# Tuning a minibinder against a surface-adhesin protein E-like domain

The target is a surface-adhesin protein E-like domain-containing protein from Humidesulfovibrio mexicanus, and the binder is a 67-residue helical miniprotein.

Target sequence: MSICAYQFLTVKCWTDISFYMKKIILSSFVVLGFAASAYAADWVHIGTTQEGSKVLVDKETIVRNGELVTFFERTDYSLKASERIKKNNKLDELPIISKSEMALNCKTKSIQQQRSLFYNADGVVIRTEPGVTMQTVVPGTIGEDEYKHLCVPKIK

Starting binder: SEIEELMEEIIRLHEKGSEESIQEALDIAAYLMAKKGVTLVELLDFFEEKGKNELARIVQARFPFYG

Here is the predicted structure of the unmutated complex.
């Protein structure tokens, strides 16, 4: 590998097999991109729920399009919150983490959870929740913490 | 109390089972949280204590940001 990779065959191999490199690079980019630190999430803690669950936003997923901000949220559930979700959803296992697609309208001060994945301790998805409609941000809630973190410098 | 009466009304509306009644129940839940200082945990605890686990699931799913 070393001779081909770094001397003369590497240069020729790269140009002559560029379509293989496109497929390999695209496939590796998708897989490595979600696993590698260069593509890793940057989870910032933005609030803690009344039951002690930690709520984080992935800074690397923030997309701003006019008044709309989209991002991924992670919730690391306290034991009590995990047990509540397990019982109310009749799950076989405790959900310890969720990751949710979020939309926030900074002009109307409203927020939407679009889709959520719930994970067990082994990192396996054990439940998917569909999205809900856009809802007004209420003071004293996690939604307000997200609004203040993502919107306030732009909408005063 | 007035708040408990509204929580019982949420239960009654959910038991009716129509889409209109369920939406009305969710509107009352939103009102309690937005205007009367009731937390999501308090609503969920109330419904769970009365064995209304499906209602608790629906309310939590509709209002995920209110904790």
């Amino acid at each position: 590998m070393s001779i081909c990779a770094y001397q003369f065959l590497t240069v020729k191999c790269w140009t002559d097999i560029s379509f293989y490199m496109k497929k390999i690079i695209l496939s590796s980019f998708v897989v490595l991109g979600f696993a590698a630190s260069a593509y890793a999430a940057d989870w910032v803690h933005i609030g803690t729920t009344q039951e002690g669950s930690k709520v984080l936003v992935d800074k690397e997923t923030i997309v701003r399009n006019g008044e709309l901000v989209t991002f991924f949220e992670r919730t690391d559930y306290s034991l009590k919150a995990s047990e509540r979700i397990k019982k109310n959803n009749k799950l076989d296992e405790l959900p310890i983490i969720s990751k949710s697609e979020m939309a926030l309208n900074c002009k109307t001060k409203s927020i939407q959870q679009q889709r959520s994945l719930f994970y067990n301790a082994d990192g396996v998805v054990i439940r998917t929740e569909p999205g809900v409609t856009m809802q007004t941000v209420v003071p004293g809630t996690i939604g307000e913490d997200e609004y203040k973190h993502l919107c306030v410098p732009k909408i005063k | 109390s007035e708040i408990e009466e509204l929580m019982e009304e949420i239960i009654r509306l959910h038991e009716k089972g129509s889409e209109e009644s369920i939406q009305e129940a969710l509107d009352i839940a939103a009102y309690l949280m937005a205007k009367k200082g009731v937390t999501l945990v308090e609503l969920l605890d109330f419904f769970e204590e009365k064995g209304k686990n499906e209602l608790a699931r629906i309310v939590q799913a509709r209002f995920p940001f209110y904790g």

The binder's third and fourth helices face the target's Gln50, Glu51 and a helix bearing Arg84 and Asn88. Its C-terminal loop lies against the target strand Ile111–Gln113 and the stretch from Val132 to Gly143.

All structures and changes in binding described here are computed, not measured. Each variant is compared with the working design, the best one so far, and substitutions always refer to the binder.

## 1. Q60K + F65Y

The binder's Gln60 grazes the target's Arg84, Ile85 and Asn88. Its Phe65 packs against Met102 and Ile111–Gln113, with backbone hydrogen bonds to Ile142 and Gly143. What do an added charge and a hydroxyl do?

Prediction: The modelled interface deteriorates sharply, with no reliable pose. Lysine may be repelled by Arg84, or the hydroxyl may crowd the ring's surroundings; the pair cannot separate these explanations.

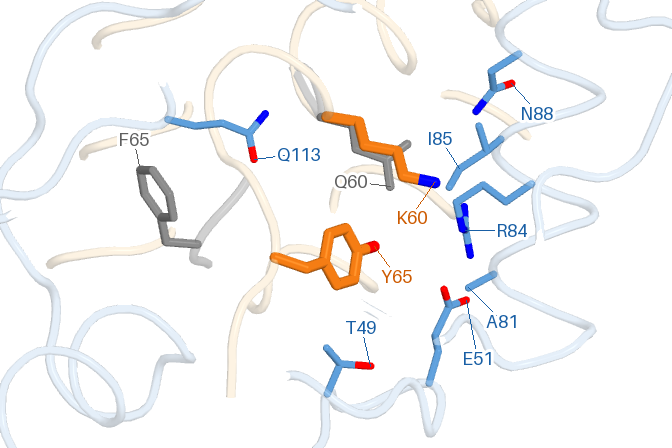
Q60K + F65Y overlaid on the earlier pose near target Arg84, Asn88 and Gln113, with old side chains gray, new ones orange and target residues blue. These views use one predicted model apiece and draw its polar contacts as dashes; a bond that most other predictions lack is treated as absent in the text.

## 2. L44Q + E48R

Leu44 and Glu48, on the binder's third helix, both rest against the target's Arg84. Glu48 also forms a salt bridge with it and hydrogen-bonds to Asn88. How do glutamine and arginine fare here?

Prediction: A large deterioration leaves the model without a dependable pose. Replacing a salt bridge with like charges is a plausible cause, though losing leucine's nonpolar surface could also matter.

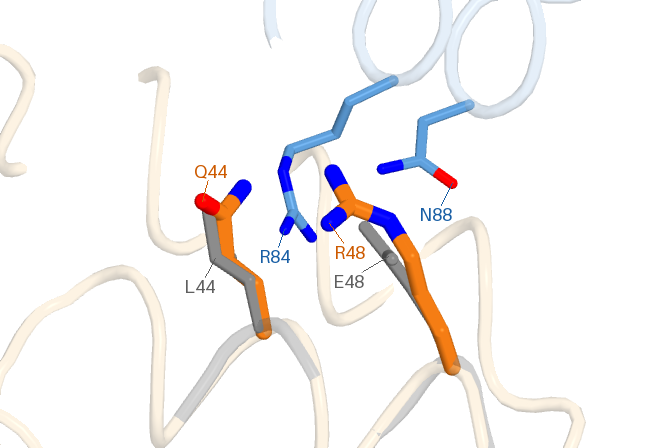
L44Q + E48R overlaid on the earlier pose, with target Arg84 and Asn88.

## 3. R62H

Arg62, in the binder's fourth helix, hydrogen-bonds through its backbone to the target's Gln135. What happens with histidine?

Prediction: The modelled interface is essentially unchanged, and Arg62 stays. Histidine keeps the same bond, which suggests that arginine's length and charge are dispensable at this stage.

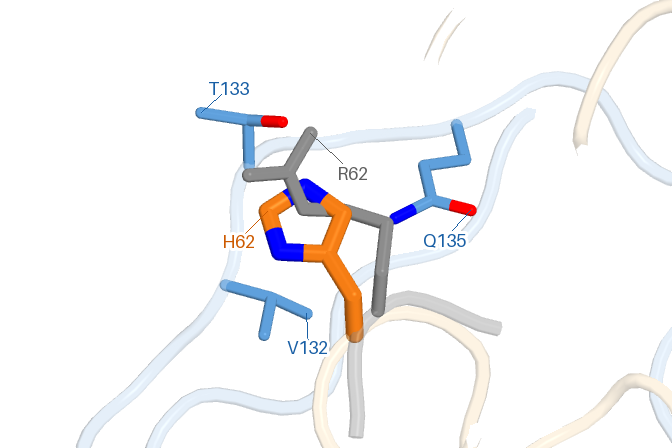
R62H with target Val132, Thr133 and Gln135.

## 4. R62I

What if the same arginine, with its backbone bond to the target's Gln135, becomes isoleucine?

Prediction: The modelled interface deteriorates. Ile62 packs against the target's Val132 and Gln135, but the hydrogen bond disappears and the binder shifts. Its Phe65 loses contact with Gln113 and the backbone bonds to Ile142 and Gly143. A branched, nonpolar residue here may gain local packing at the neighboring loop's expense.

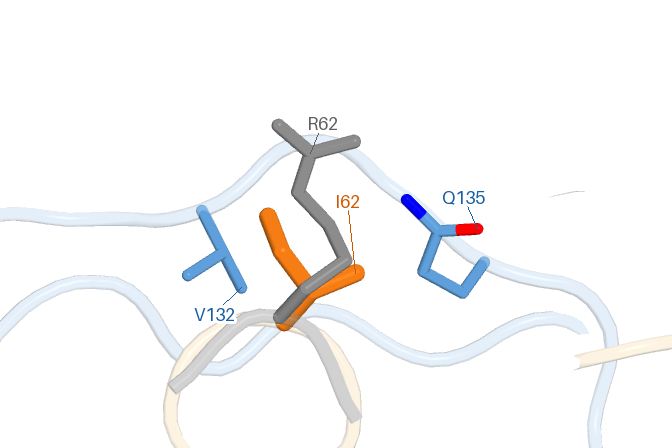
R62I with target Val132 and Gln135.

## 5. E48F

The binder's Glu48 lies against the target's Arg84 and Asn88, making a salt bridge and a hydrogen bond. How does an aromatic ring compare?

Prediction: The modelled interface deteriorates severely, and no pose is convincing. Phenylalanine can make neither polar interaction, so packing alone probably cannot replace the carboxylate.

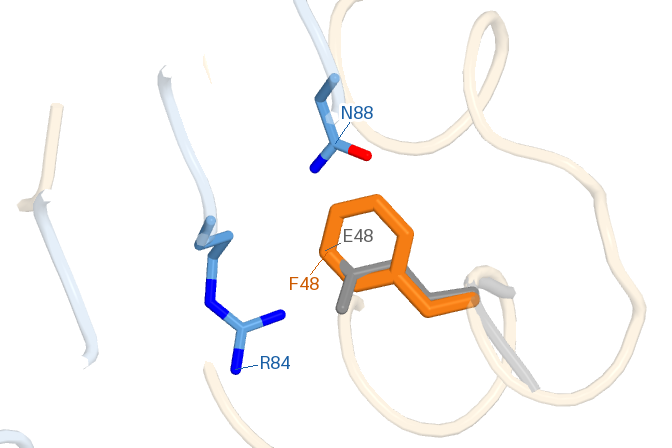
E48F overlaid on the earlier pose, with target Arg84 and Asn88.

## 6. L44A

The binder's Leu44 packs against the target's Arg84. What follows from trimming it to alanine?

Prediction: The deterioration is large, and the binder's modelled position becomes uncertain. Leucine probably cushions the nonpolar stem of the arginine, a surface alanine is too short to supply. It may also support the binder's own fold.

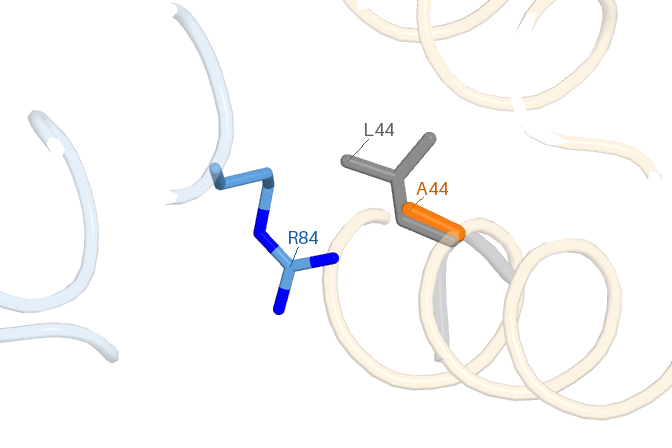
L44A overlaid on the earlier pose, with target Arg84.

## 7. A34Q

Ala34, on the binder's second helix, only brushes the target's Val138. What does a longer, polar side chain do?

Prediction: The modelled interface improves, and A34Q enters the working design. Gln34 lightly touches both Thr136 and Val138 of the target. Extra reach may help, although such faint contacts explain little.

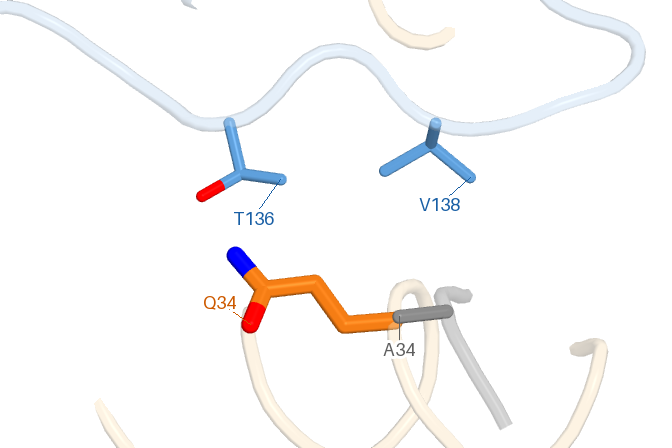
A34Q with target Thr136 and Val138.

## 8. F63H

Phe63, at the start of the binder's terminal loop, now makes only glancing contact with the target's Gln135. Does a smaller, more polar ring change anything?

Prediction: The modelled interface deteriorates greatly, with no trustworthy pose. The faint contact does not account for this; phenylalanine may instead help hold the loop in shape.

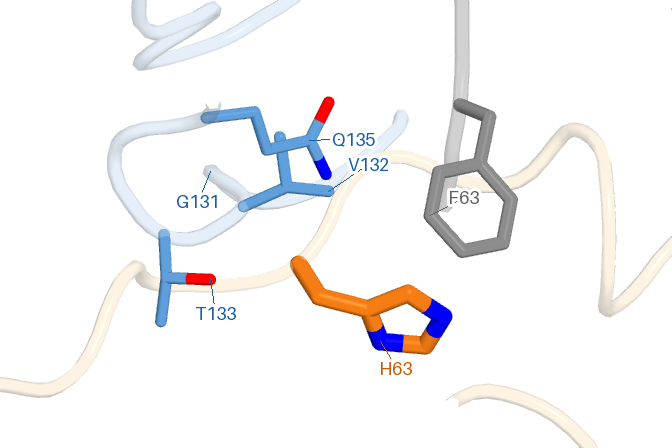
F63H overlaid on the earlier pose, with target Val132, Thr133 and Gln135.

## 9. T39K + V41Q

The binder's Thr39 hydrogen-bonds to the target's Gln50, while its Val41 packs against Gln50 and Glu51. How do longer polar residues suit this loop?

Prediction: No reliable pose emerges, and the modelled interface deteriorates steeply. Lysine might seem a match for nearby Glu51, but either substitution could disrupt a close fit made by short side chains.

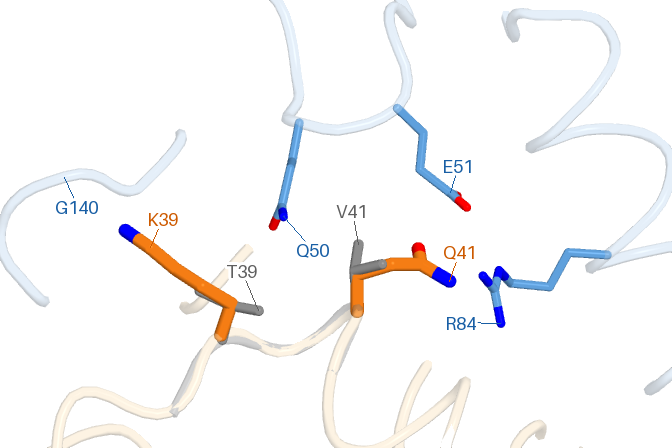
T39K + V41Q overlaid on the earlier pose, with target Gln50 and Glu51.

## 10. M7K + G67D

Met7, in the binder's first helix, has no lasting target contact. Its terminal Gly67 skims the target's Thr49, Gln50 and Gly140–Ile142. What comes of charging both positions?

Prediction: The modelled interface improves, and both substitutions are kept. Lys7 makes no steady contact. Asp67 packs against the target's Thr49, hydrogen-bonds to Gln50's backbone and takes over from Phe65 the backbone bond to Ile142. The binder's Arg62 gains a hydrogen bond to Thr133, and its Phe63 settles against Gln135.

A better-anchored terminus may outweigh the repulsion from the target's Glu51, now close to both Asp67 and Asp45, but neither substitution is tested alone.

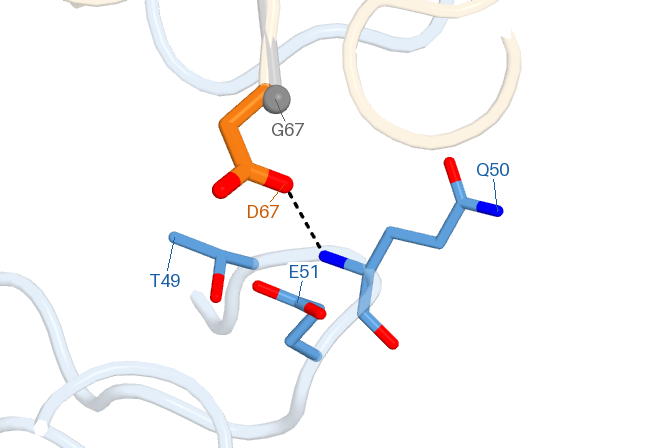
G67D with target Thr49, Gln50 and Glu51.

## 11. E24K

Glu24, on the binder's second helix, makes no steady contact with the target. What does reversing its charge do?

Prediction: The modelled interface improves, so E24K joins the working design. Lys24 also lacks steady contact, though the binder's Arg62 now packs against the target's Val132. The effect is presumably indirect, perhaps through overall charge; the contacts leave it unexplained.

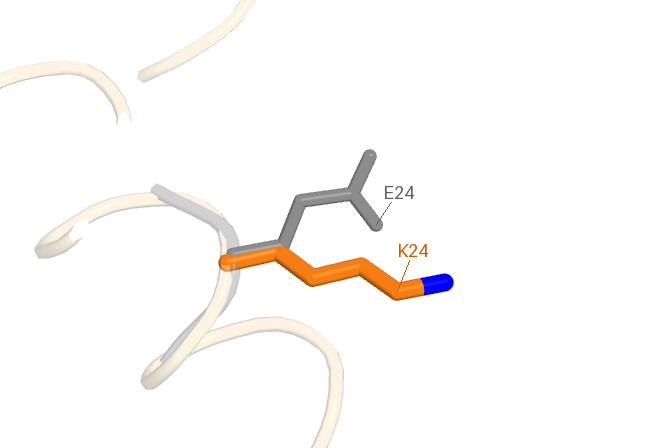
E24K, with no target residue near enough to draw.

## 12. D45Q

The binder's Asp45 forms a salt bridge with the target's Arg84 but also sits near the negative Glu51. What is the net effect of a neutral glutamine?

Prediction: The modelled interface deteriorates heavily, leaving no credible pose. The salt bridge appears to be worth more than relief from the repulsion.

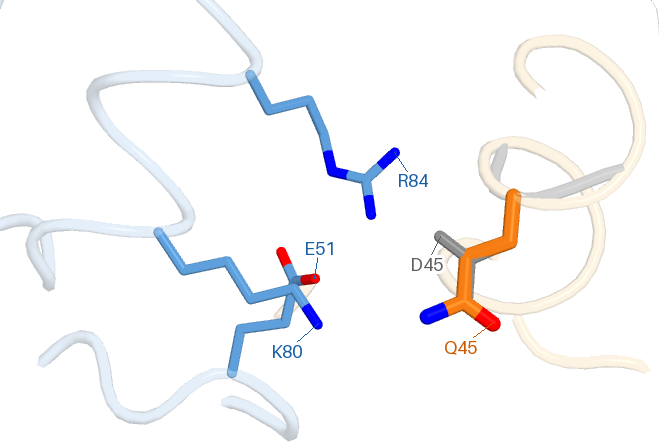
D45Q overlaid on the earlier pose, with target Glu51, Lys80 and Arg84.

## 13. Q34V + V41H

The binder's Gln34 now packs against the target's Thr136 and Val138, and its Val41 against Gln50 and Glu51. What if the first shrinks and the second grows?

Prediction: A large deterioration follows in the model. Val34 only grazes the target's Val138, and His41 barely reaches Gln50 and Arg84. Packing loosens at both sites, so either could be responsible.

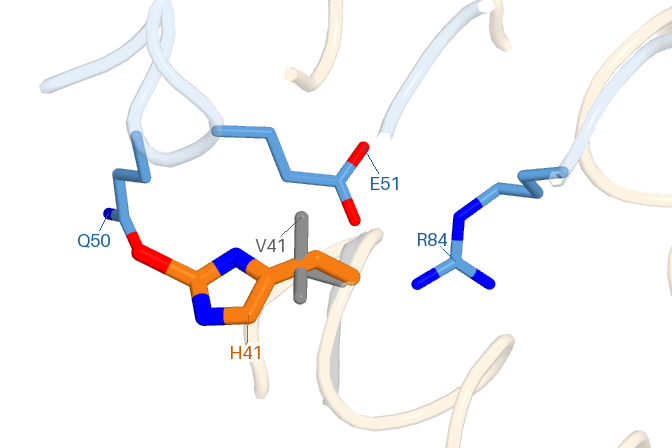
V41H with target Gln50, Glu51 and Arg84.

## 14. Q34Y + D67E

The binder's Gln34 rests on the target's Thr136 and Val138. Its Asp67 lies against Thr49 and shares a backbone hydrogen bond with Ile142. How do larger residues fit?

Prediction: The modelled interface deteriorates markedly. Tyr34 keeps the same partners. Glu67 still touches the target's Thr49, but loses the Ile142 bond and approaches Glu51. Smaller contacts rearrange, including the loss of the binder's Arg62 and Phe63 packing. A displaced terminus and charge repulsion could explain the result, though tyrosine may contribute.

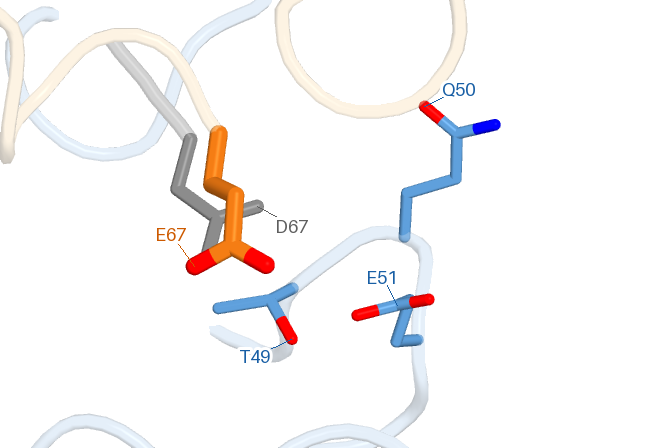
D67E with target Thr49, Gln50 and Glu51.

## 15. N53T + A56S

On the binder's fourth helix, Asn53 hydrogen-bonds to the target's Asn88, which Ala56 just touches. What do small hydroxyl-bearing residues offer?

Prediction: The deterioration is severe, with no well-defined modelled pose. Threonine may be too short to keep the bond, and both replacements tend to favor helices less than alanine does. Their separate effects are unknown.

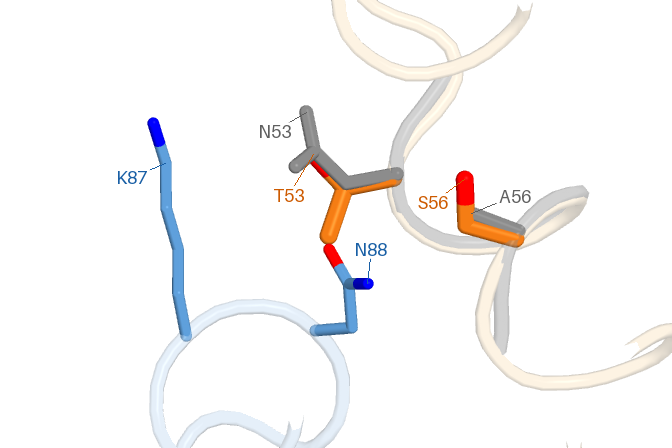
N53T + A56S overlaid on the earlier pose, with target Lys87 and Asn88.

## 16. Y66N

The binder's Tyr66 packs against the target's Gln135 and Val138 and hydrogen-bonds to the backbone of Thr136. How does asparagine compare?

Prediction: The modelled interface deteriorates drastically and the pose becomes unreliable. Asparagine can hydrogen-bond, but probably lacks the reach and broad packing surface needed here.

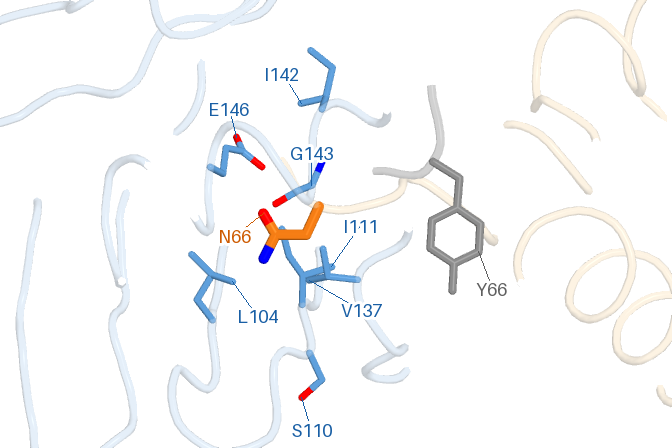
Y66N overlaid on the earlier pose, with target Ile111, Val137 and Ile142.

## 17. Q60N + R62Y

The binder's Gln60 brushes the target's Arg84 and Ile85. Its Arg62 now packs against Val132 and hydrogen-bonds to Thr133, including its backbone. What do a shorter amide and an aromatic ring do?

Prediction: The model finds no convincing pose, and the deterioration is large. Tyrosine may fail to reproduce arginine's newer bonds. Histidine was tolerated before those formed, however, and Q60N could share the responsibility.

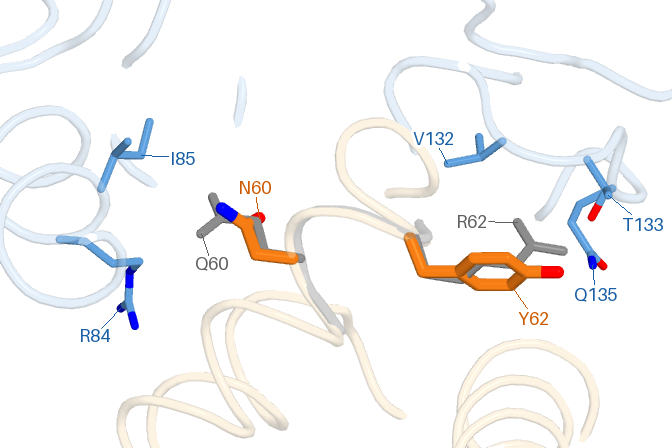
Q60N + R62Y overlaid on the earlier pose, with target Arg84, Val132 and Thr133.

## 18. F65M

The binder's Phe65 packs against the target's Ile111–Gln113, Val132 and Gln135, while its backbone bonds to Thr141 and Gly143. What happens with flexible methionine?

Prediction: The modelled interface deteriorates. Met65 packs against the target's Met102, Ile111, Gln113 and Ile142, but the backbone bonds vanish. The binder's Arg62 and Phe63 lose packing, although its Thr39 regains a bond to Gln50. The rigid ring probably positions the whole loop better.

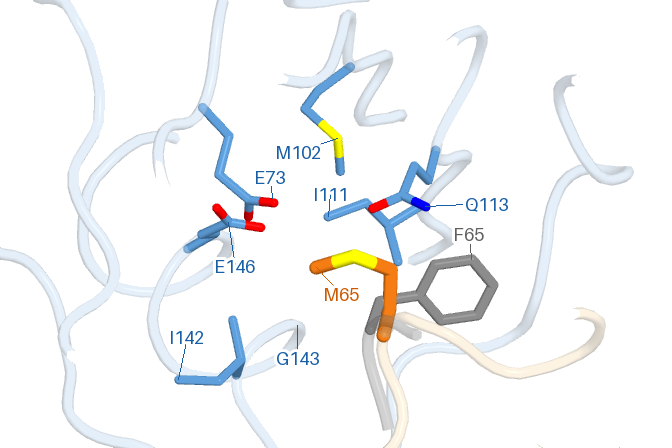
F65M with target Met102, Ile111, Gln113 and Ile142.

## The resulting design

The best design carries M7K + E24K + A34Q + G67D. Its modelled interface is confidently placed and greatly improved over the start.

Final binder: SEIEELKEEIIRLHEKGSEESIQKALDIAAYLMQKKGVTLVELLDFFEEKGKNELARIVQARFPFYD

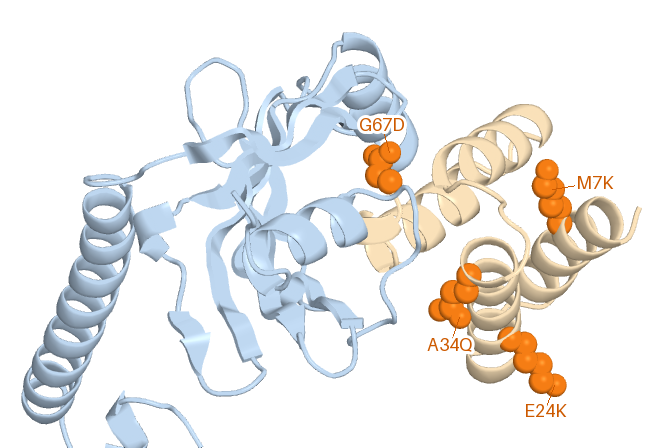
The final complex, with the target pale blue, the binder pale orange and side chains that differ from the start as orange spheres.

## What this target wants

Around the target's Arg84, the predictions favor acidic residues at binder positions 45 and 48, with leucine's nonpolar bulk at 44. Asn53 adds a hydrogen bond to the target's Asn88, and compact Val41 fits against Gln50 and Glu51, though these two were changed only in pairs.

In the binder's terminal loop, the predictions favor the aromatic trio Phe63, Phe65 and Tyr66, with backbone hydrogen bonds around the target's Thr141–Gly143. Polar Arg62 and Gln34 suit the neighboring target loop. Short Asp67 appears to suit the terminus, with the caveat that it arrived alongside Lys7, and Lys24 helps without steady contact.

The models argue against removing the acids beside the target's Arg84, trimming the binder's Leu44, placing isoleucine at 62, or exchanging its loop aromatics for smaller or more flexible residues.